# Side-chain chemistry of a minibinder against the head-tail adaptor protein

An arginine near the N-terminus of the head-tail adaptor protein projected from a helix into a cluster of aromatic and polar side chains on the starting design, a helical minibinder of 94 residues. Around it, the target offered further arginines, a proline, a leucine and a histidine.

Target sequence: MILPAQRRQARLAIHRLGASCTIKEPTGETVNGYGKKDGSESWSGVADEKVVRTYTRSSAPAQARLSGGRYRTESPVLVFRDDSAIEEGFRVEYPDGRVYEVDALTPYPSHLEGTTTVVN

Starting binder sequence: NMFKEHNEQFDEILEEYKDKMTPEDIKEFLSIDSGYVEVLEEFEKELKKSGGKKPTKKMEKLMKKSDKLDDKLFDLLDRVEERHNKKIEELENQ

In silico complex, binder last:
Amino acid sequence: MILPAQRRQARLAIHRLGASCTIKEPTGETVNGYGKKDGSESWSGVADEKVVRTYTRSSAPAQARLSGGRYRTESPVLVFRDDSAIEEGFRVEYPDGRVYEVDALTPYPSHLEGTTTVVN
Amino acid sequence: NMFKEHNEQFDEILEEYKDKMTPEDIKEFLSIDSGYVEVLEEFEKELKKSGGKKPTKKMEKLMKKSDKLDDKLFDLLDRVEERHNKKIEELENQ
């Protein structure tokens, strides 16, 4: 059982550390006027939420040292509120233009963590 | 315990934000704090009655009340931060 202060503490951390993101769900593929798929996907915004972007701690410093500090982990783990609208297969659009698709979502008592693939 | 964790967290928030707050903001912050303490008092009583195993319906109602206080707190902190950021922008444009 999670206690009120523990849930609040996690929510506050996400609120303070997160960026304001758009959560998007897939709505299908678009088709052109001939009924043929045009190669584009359709996504619909379902929520605006604070989302924290994190990288694996055990690998990030070593990768930075080997690459002279220029290499970054491609696929962050995203941290969501416990009541987030996020689901596996949804996308998270960051203010800096980065887009991540959530591959796997792991629930914890106070929050959710999603492994991702970089879309763009 | 729940009260210690709560008090430490609220002390840290106040210390971080107090220089950006008006007296009215501080009053609202303390009011939210008091509302949360009331929830924690009732939650602790219910926890003792239940033996601490499964959440009761009353505990779930208290958690929802706590969630509403979280919303009020975050709204207050956002307003304080937005006002501060606007002041900084105005100074940089002079």

All structures and outcomes described here were predicted by computation, and none was measured in the laboratory. Each trial modified the template, meaning the best design up to that point. Residues belong to the binder unless identified as the target's.

## Trial 1. F74->Y

F74, in helix 3, lay against target R11, L12 and H15. With tyrosine there, predicted binding was weaker. No reliable pose emerged, but the added hydroxyl may have been costly to bury near the target leucine.

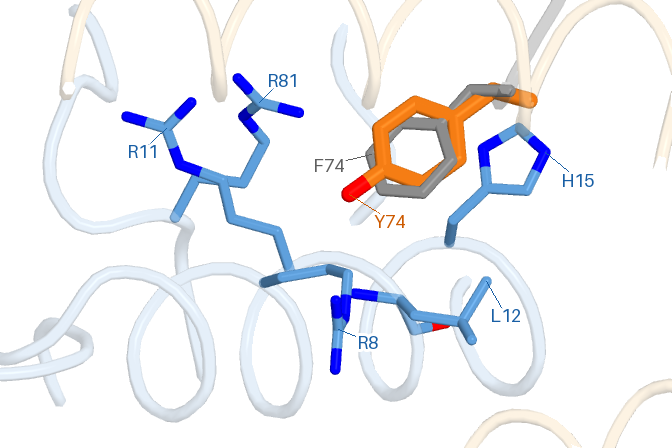
F74->Y beside target R11, L12 and H15, with the old side chain in gray, the new one in orange and target residues in blue. Here and below, any dashes link polar atoms that lie close in one sampled model; the discussion ignores those that don't recur across predictions.

## Trial 2. H6->F

H6, in helix 1, rested against target R8 and hydrogen-bonded to it. Phenylalanine made a far poorer predicted binder. The complex could not be modelled with confidence, although the new ring's inability to form that hydrogen bond was a plausible cause.

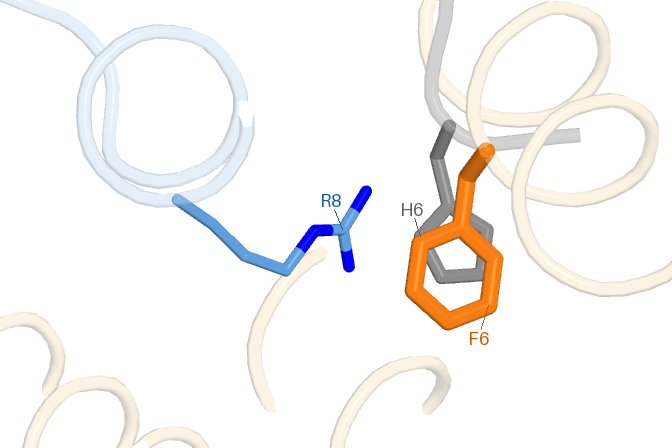
H6->F beside target R8.

## Trial 3. G52->W

The loop residue G52 only grazed target M1. Tryptophan left predicted binding about the same, and was not kept. It too merely brushed target M1, while P55 lost its contact there, suggesting that this edge of the interface contributed little.

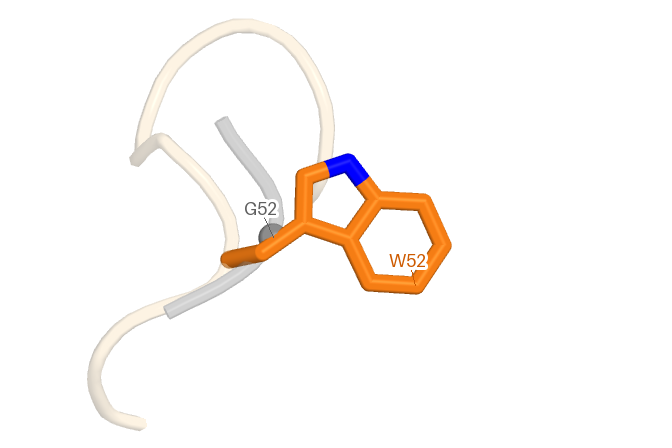
G52->W, with no target residue near enough to be drawn.

## Trial 4. Q9->L

Binder Q9, in helix 1, hydrogen-bonded to target R8 and leaned on target Q9. The modelled interaction got weaker with leucine. No dependable pose was obtained, so the loss of the amide's hydrogen bond remained a tentative explanation.

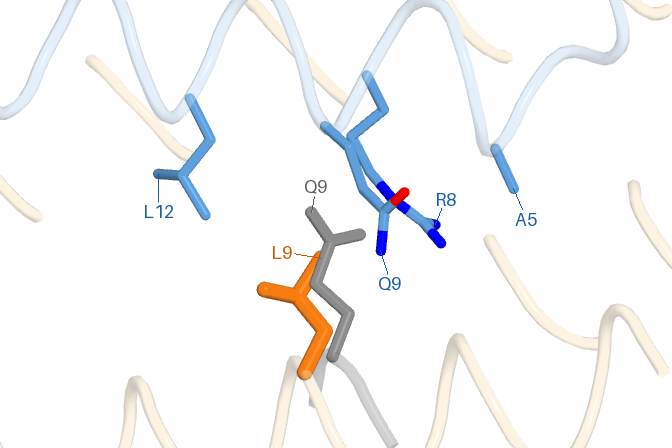
Q9->L near target A5, R8, Q9 and L12.

## Trial 5. E16->D + Y36->R + D78->V

E16 in helix 1 formed a salt bridge with target R16, Y36 in helix 2 lay against target R8, and D78 in helix 3 hydrogen-bonded to target H15. Predicted binding became much weaker, and the binder's placement was uncertain. Arginine may have repelled target R8, but the shortened acid or the nonpolar valine could also have been responsible.

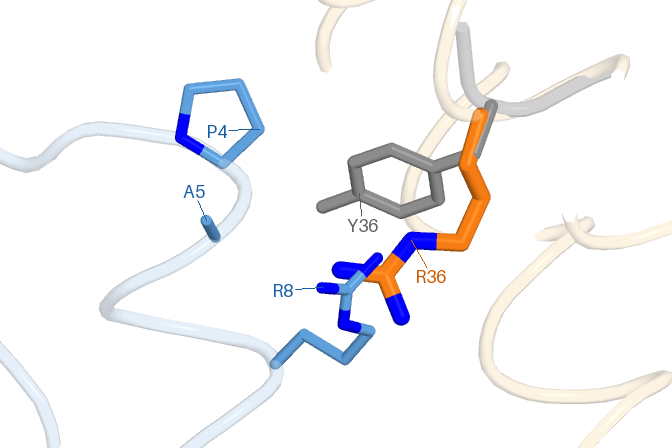
Y36->R, laid onto the template's pose, near target P4, A5 and R8.

## Trial 6. D78->N

This substitution removed the charge from D78, the hydrogen-bond partner of target H15, while preserving its shape. The variant was a better predicted binder and became the template. N78 scarcely reached target H15, which now hydrogen-bonded to E81. The gain may have come from this change of partner.

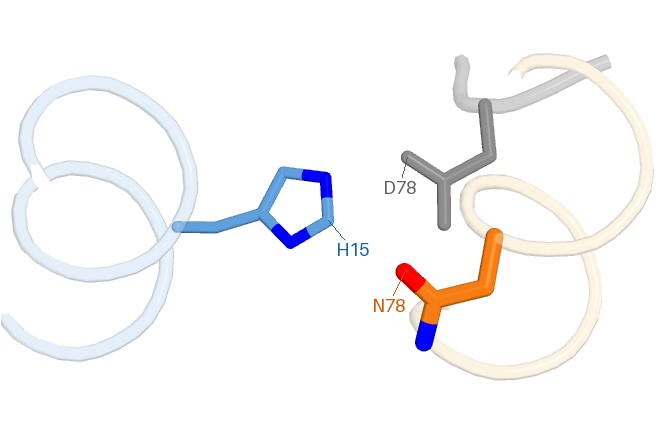
D78->N beside target H15.

## Trial 7. F43->V + S66->W + D67->W

F43 in helix 2 covered target P4. In helix 3, S66 skimmed the same proline and D67 formed salt bridges with target R7 and R11. The modelled interaction got much weaker.

V43 touched target M1, W66 lay against target P4 and R8 and hydrogen-bonded to the proline's backbone, and W67 rested on target R7. The salt bridges of position 67 were gone, and D70 switched its own from target R11 to R7. The added aromatic surface apparently could not offset the disruption, though no substitution could be singled out.

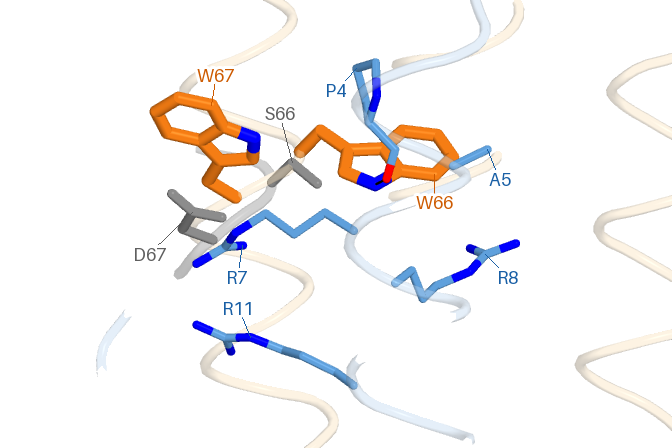
S66->W + D67->W near target P4, R7, R8 and R11.

## Trial 8. F74->K

Lysine replaced the ring that sat on target R11, L12 and H15. The result was a far poorer predicted binder. K74 lacked those contacts and lay close to target R81, so lost nonpolar packing and repulsion between positive charges probably both contributed.

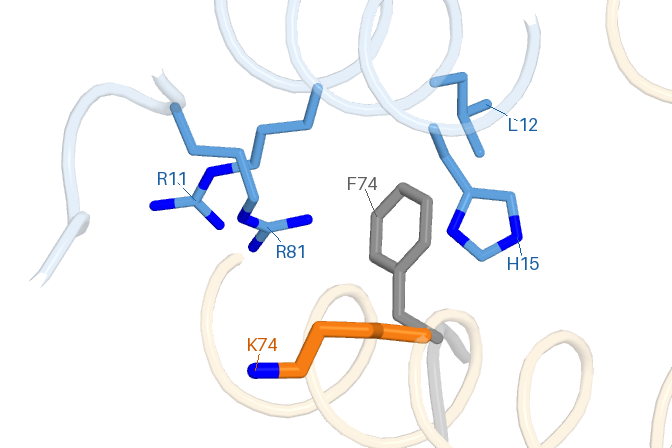
F74->K near target R11, L12, H15 and R81.

## Trial 9. Q9->L + M59->Y + M63->E

Binder Q9 hydrogen-bonded to target R8, while in helix 3, M59 grazed target M1 and M63 rested on target P4. Predicted binding was essentially unchanged, and the template stayed.

L9 met target L12, Y59 made no lasting contact, and E63 remained on target P4. H6 lost its hydrogen bond to target R8, whereas E12 reached target R16, and V39 and F43 reached target M1. Leucine alone had been unfavorable in trial 4, so its companions or the newer template may have compensated.

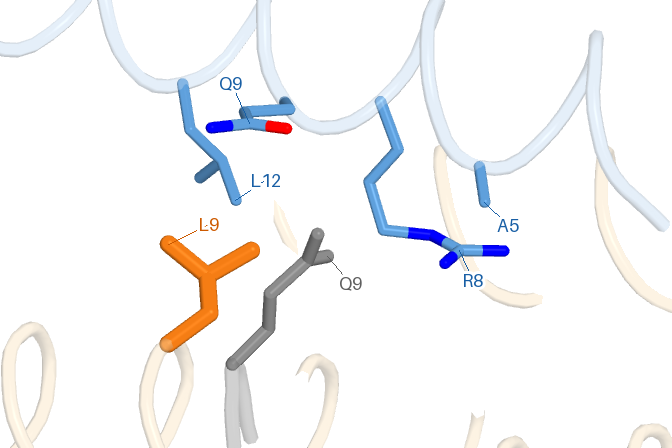
Q9->L shown with target A5, R8, Q9 and L12.

## Trial 10. Q9->Y

Tyrosine took the place of the same glutamine, which was hydrogen-bonded to target R8. Predicted binding was weaker. Y9 lay against target Q9 without that bond, although Y17 gained one to target H15. As with leucine, losing the amide was a likely cost.

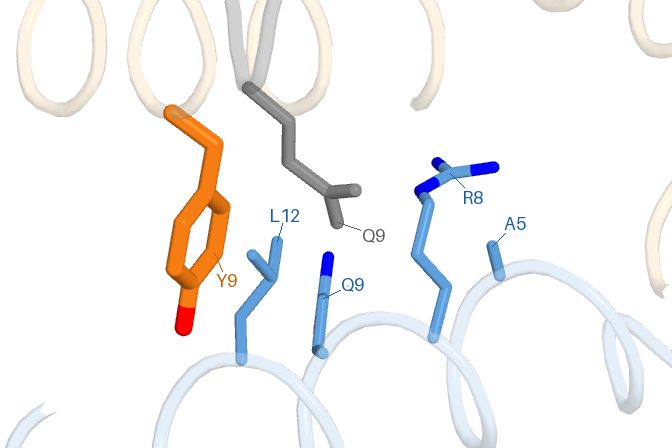
Q9->Y near target A5, R8, Q9 and L12.

## Trial 11. E81->T

E81, in helix 3, touched and hydrogen-bonded to target H15 and formed a salt bridge with target K50. Threonine gave a poorer predicted binder. It held no persistent contact, presumably being too short to reach either partner and lacking the charge to attract the lysine.

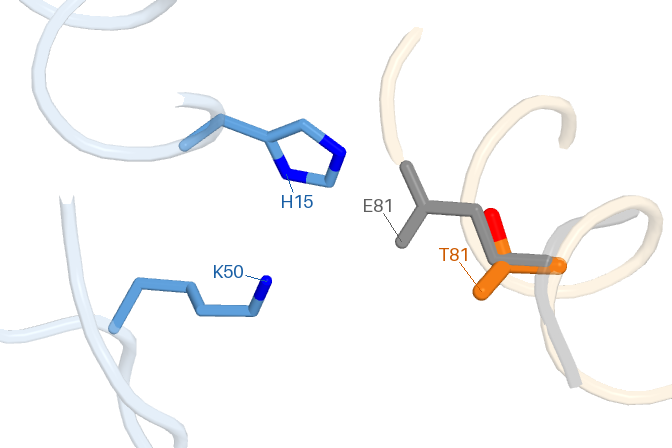
E81->T near target H15 and K50.

## Trial 12. L40->Y

L40, in helix 2, had touched target P4 in the starting design but had no stable contact in the current template. With tyrosine the modelled interaction got stronger, and the substitution was carried forward.

Y40 spread over target P4, A5 and R8 and hydrogen-bonded to the arginine, while M63 left the proline. Tyrosine probably suited this spot because its longer side chain offered both a ring for the small nonpolar residues and a hydroxyl for the arginine.

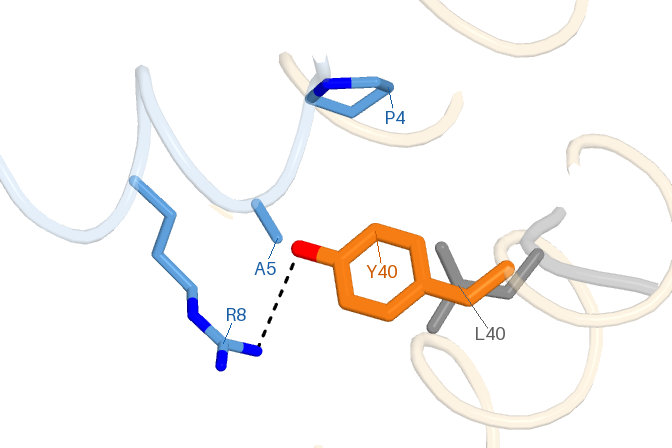
L40->Y beside target P4, A5 and R8.

## Trial 13. M59->I

M59 now lay against target M1. Isoleucine made no appreciable difference to predicted binding and was not adopted. I59 only skimmed target M1, and F43 gained contact with target L3, again suggesting a tolerant periphery.

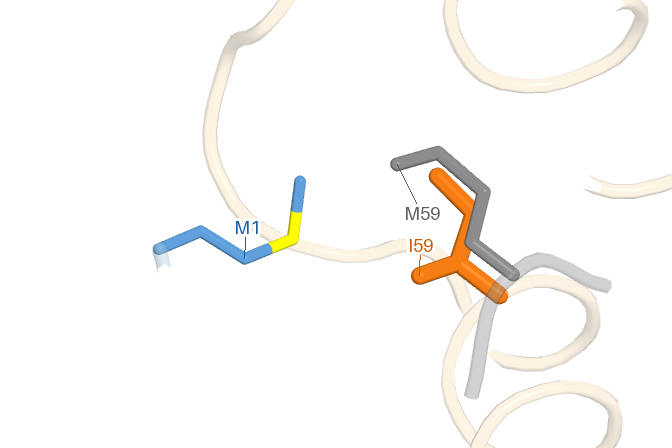
M59->I beside target M1.

## Trial 14. D67->S + L77->M + N78->D

Along helix 3, D67 formed salt bridges with target R7 and R11, L77 lightly touched target L12 and H15, and N78 grazed that histidine. Predicted binding was stronger, and all three substitutions entered the template.

S67 hydrogen-bonded to target R11, M77 settled on target L12, and the restored D78 took back the hydrogen bond to target H15 from E81. M63 met target P4 and R7, bonding to the latter through its own backbone, while I13 left target L12. Closer packing of helix 3 may have outweighed the lost salt bridges, but the individual effects were not separated. In particular, the result did not show that reversing trial 6 was itself helpful.

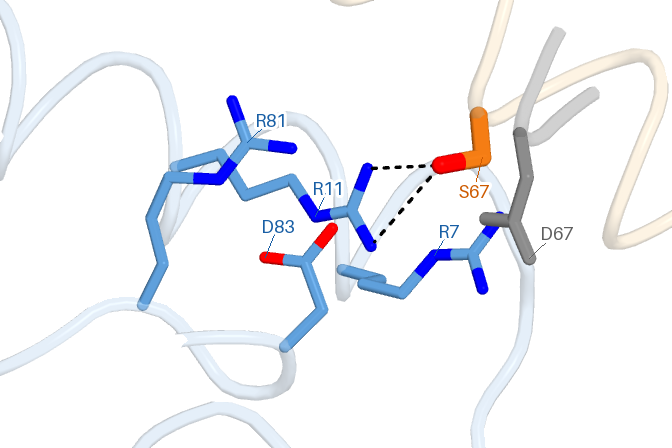
D67->S near target R7, R11, R81 and D83.

## Trial 15. F74->L

F74 still rested on target R11, L12 and H15. The leucine variant was a comparable predicted binder, and phenylalanine was retained. L74 kept the contacts with target L12 and H15. Together with the tyrosine and lysine results on earlier templates, this suggested that nonpolar character mattered more than aromaticity.

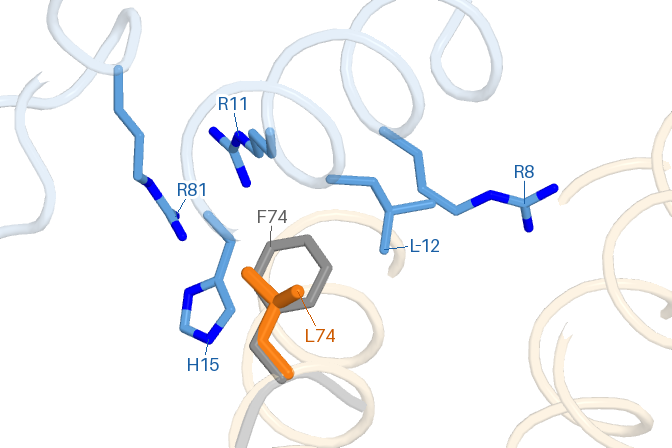
F74->L beside target R11, L12 and H15.

## Trial 16. F10->Y + Y36->K + D71->N

F10 in helix 1 and Y36 both lay against target R8, and D71 in helix 3 formed a salt bridge with target R81. The modelled interaction became far weaker, with no trustworthy pose. As in trial 5, a positive charge near target R8 was a suspect, but so was neutralizing D71.

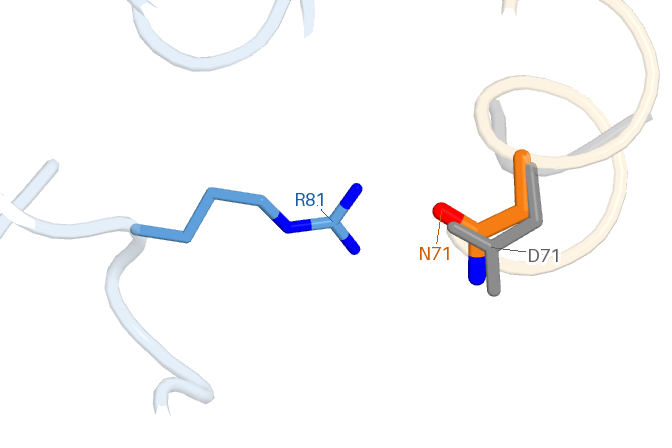
D71->N, laid onto the template's pose, near target R81.

## Trial 17. F10->Y + Y36->D + Y40->E

F10 and Y36 flanked target R8, while Y40 hydrogen-bonded to it and covered target P4 and A5. Predicted binding stayed about level, so the template stood.

Y10 remained against target R8, D36 and E40 both formed salt bridges with it, and E40 still touched target P4. Charge pairing seemingly made up for lost aromatic packing. The tolerance of Y10 here also made it a less likely cause of the decline in trial 16.

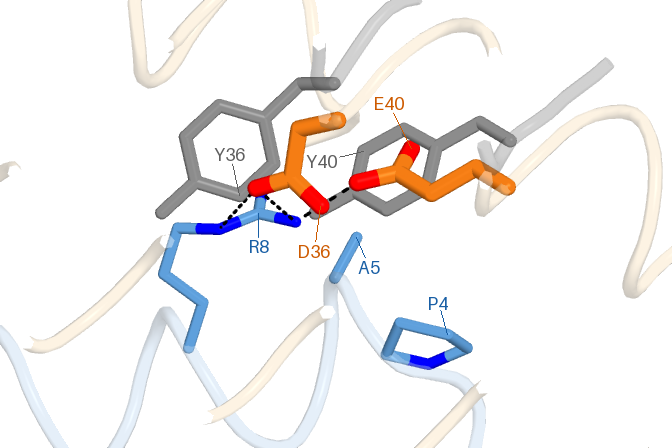
Y36->D + Y40->E beside target P4, A5 and R8.

## The final design and the target's preferences

The best design came from trial 14 and was a far better predicted binder than the starting one. It differed by L40->Y + D67->S + L77->M, position 78 having returned to aspartate.

Final binder sequence: NMFKEHNEQFDEILEEYKDKMTPEDIKEFLSIDSGYVEVYEEFEKELKKSGGKKPTKKMEKLMKKSSKLDDKLFDLMDRVEERHNKKIEELENQ

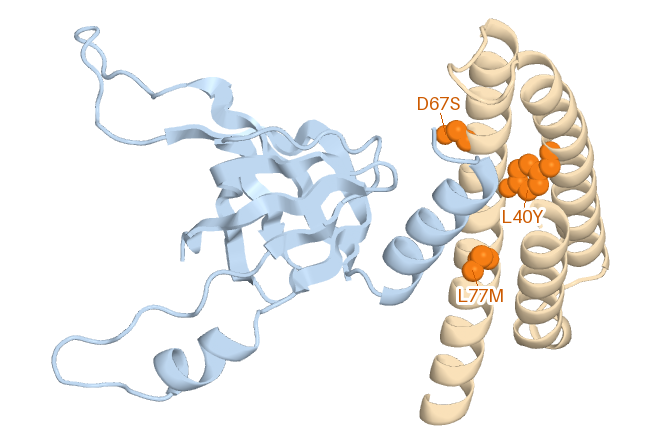
The final complex, with the target in pale blue, the binder in pale orange and side chains that differ from the start as orange spheres.

Above all, the predictions favored surrounding target R8 with rings and hydrogen-bond partners: histidine at binder position 6, glutamine at 9, aromatic residues at 10 and 36, and tyrosine at 40. Acids at 36 and 40 were a comparable alternative in the one combination tried. Over target L12, they favored phenylalanine or leucine at 74, joined in the best design by methionine at 77.

Polar partners lined this core, with S67 and D70 facing target R11, E16 facing target R16 and D71 facing target R81, although their separate contributions were not established. Every template also offered target H15 a hydrogen bond from an acid at 78 or 81. Positions 52 and 59 appeared to matter little.

The predictions disfavored phenylalanine at 6, leucine or tyrosine alone at 9, a hydroxyl or positive charge at 74, and shortening E81 to threonine while it held target H15. Less certainly, because the evidence came from combined substitutions, they also disfavored paired tryptophans at 66 and 67 and a positive charge at 36, facing this arginine-rich surface.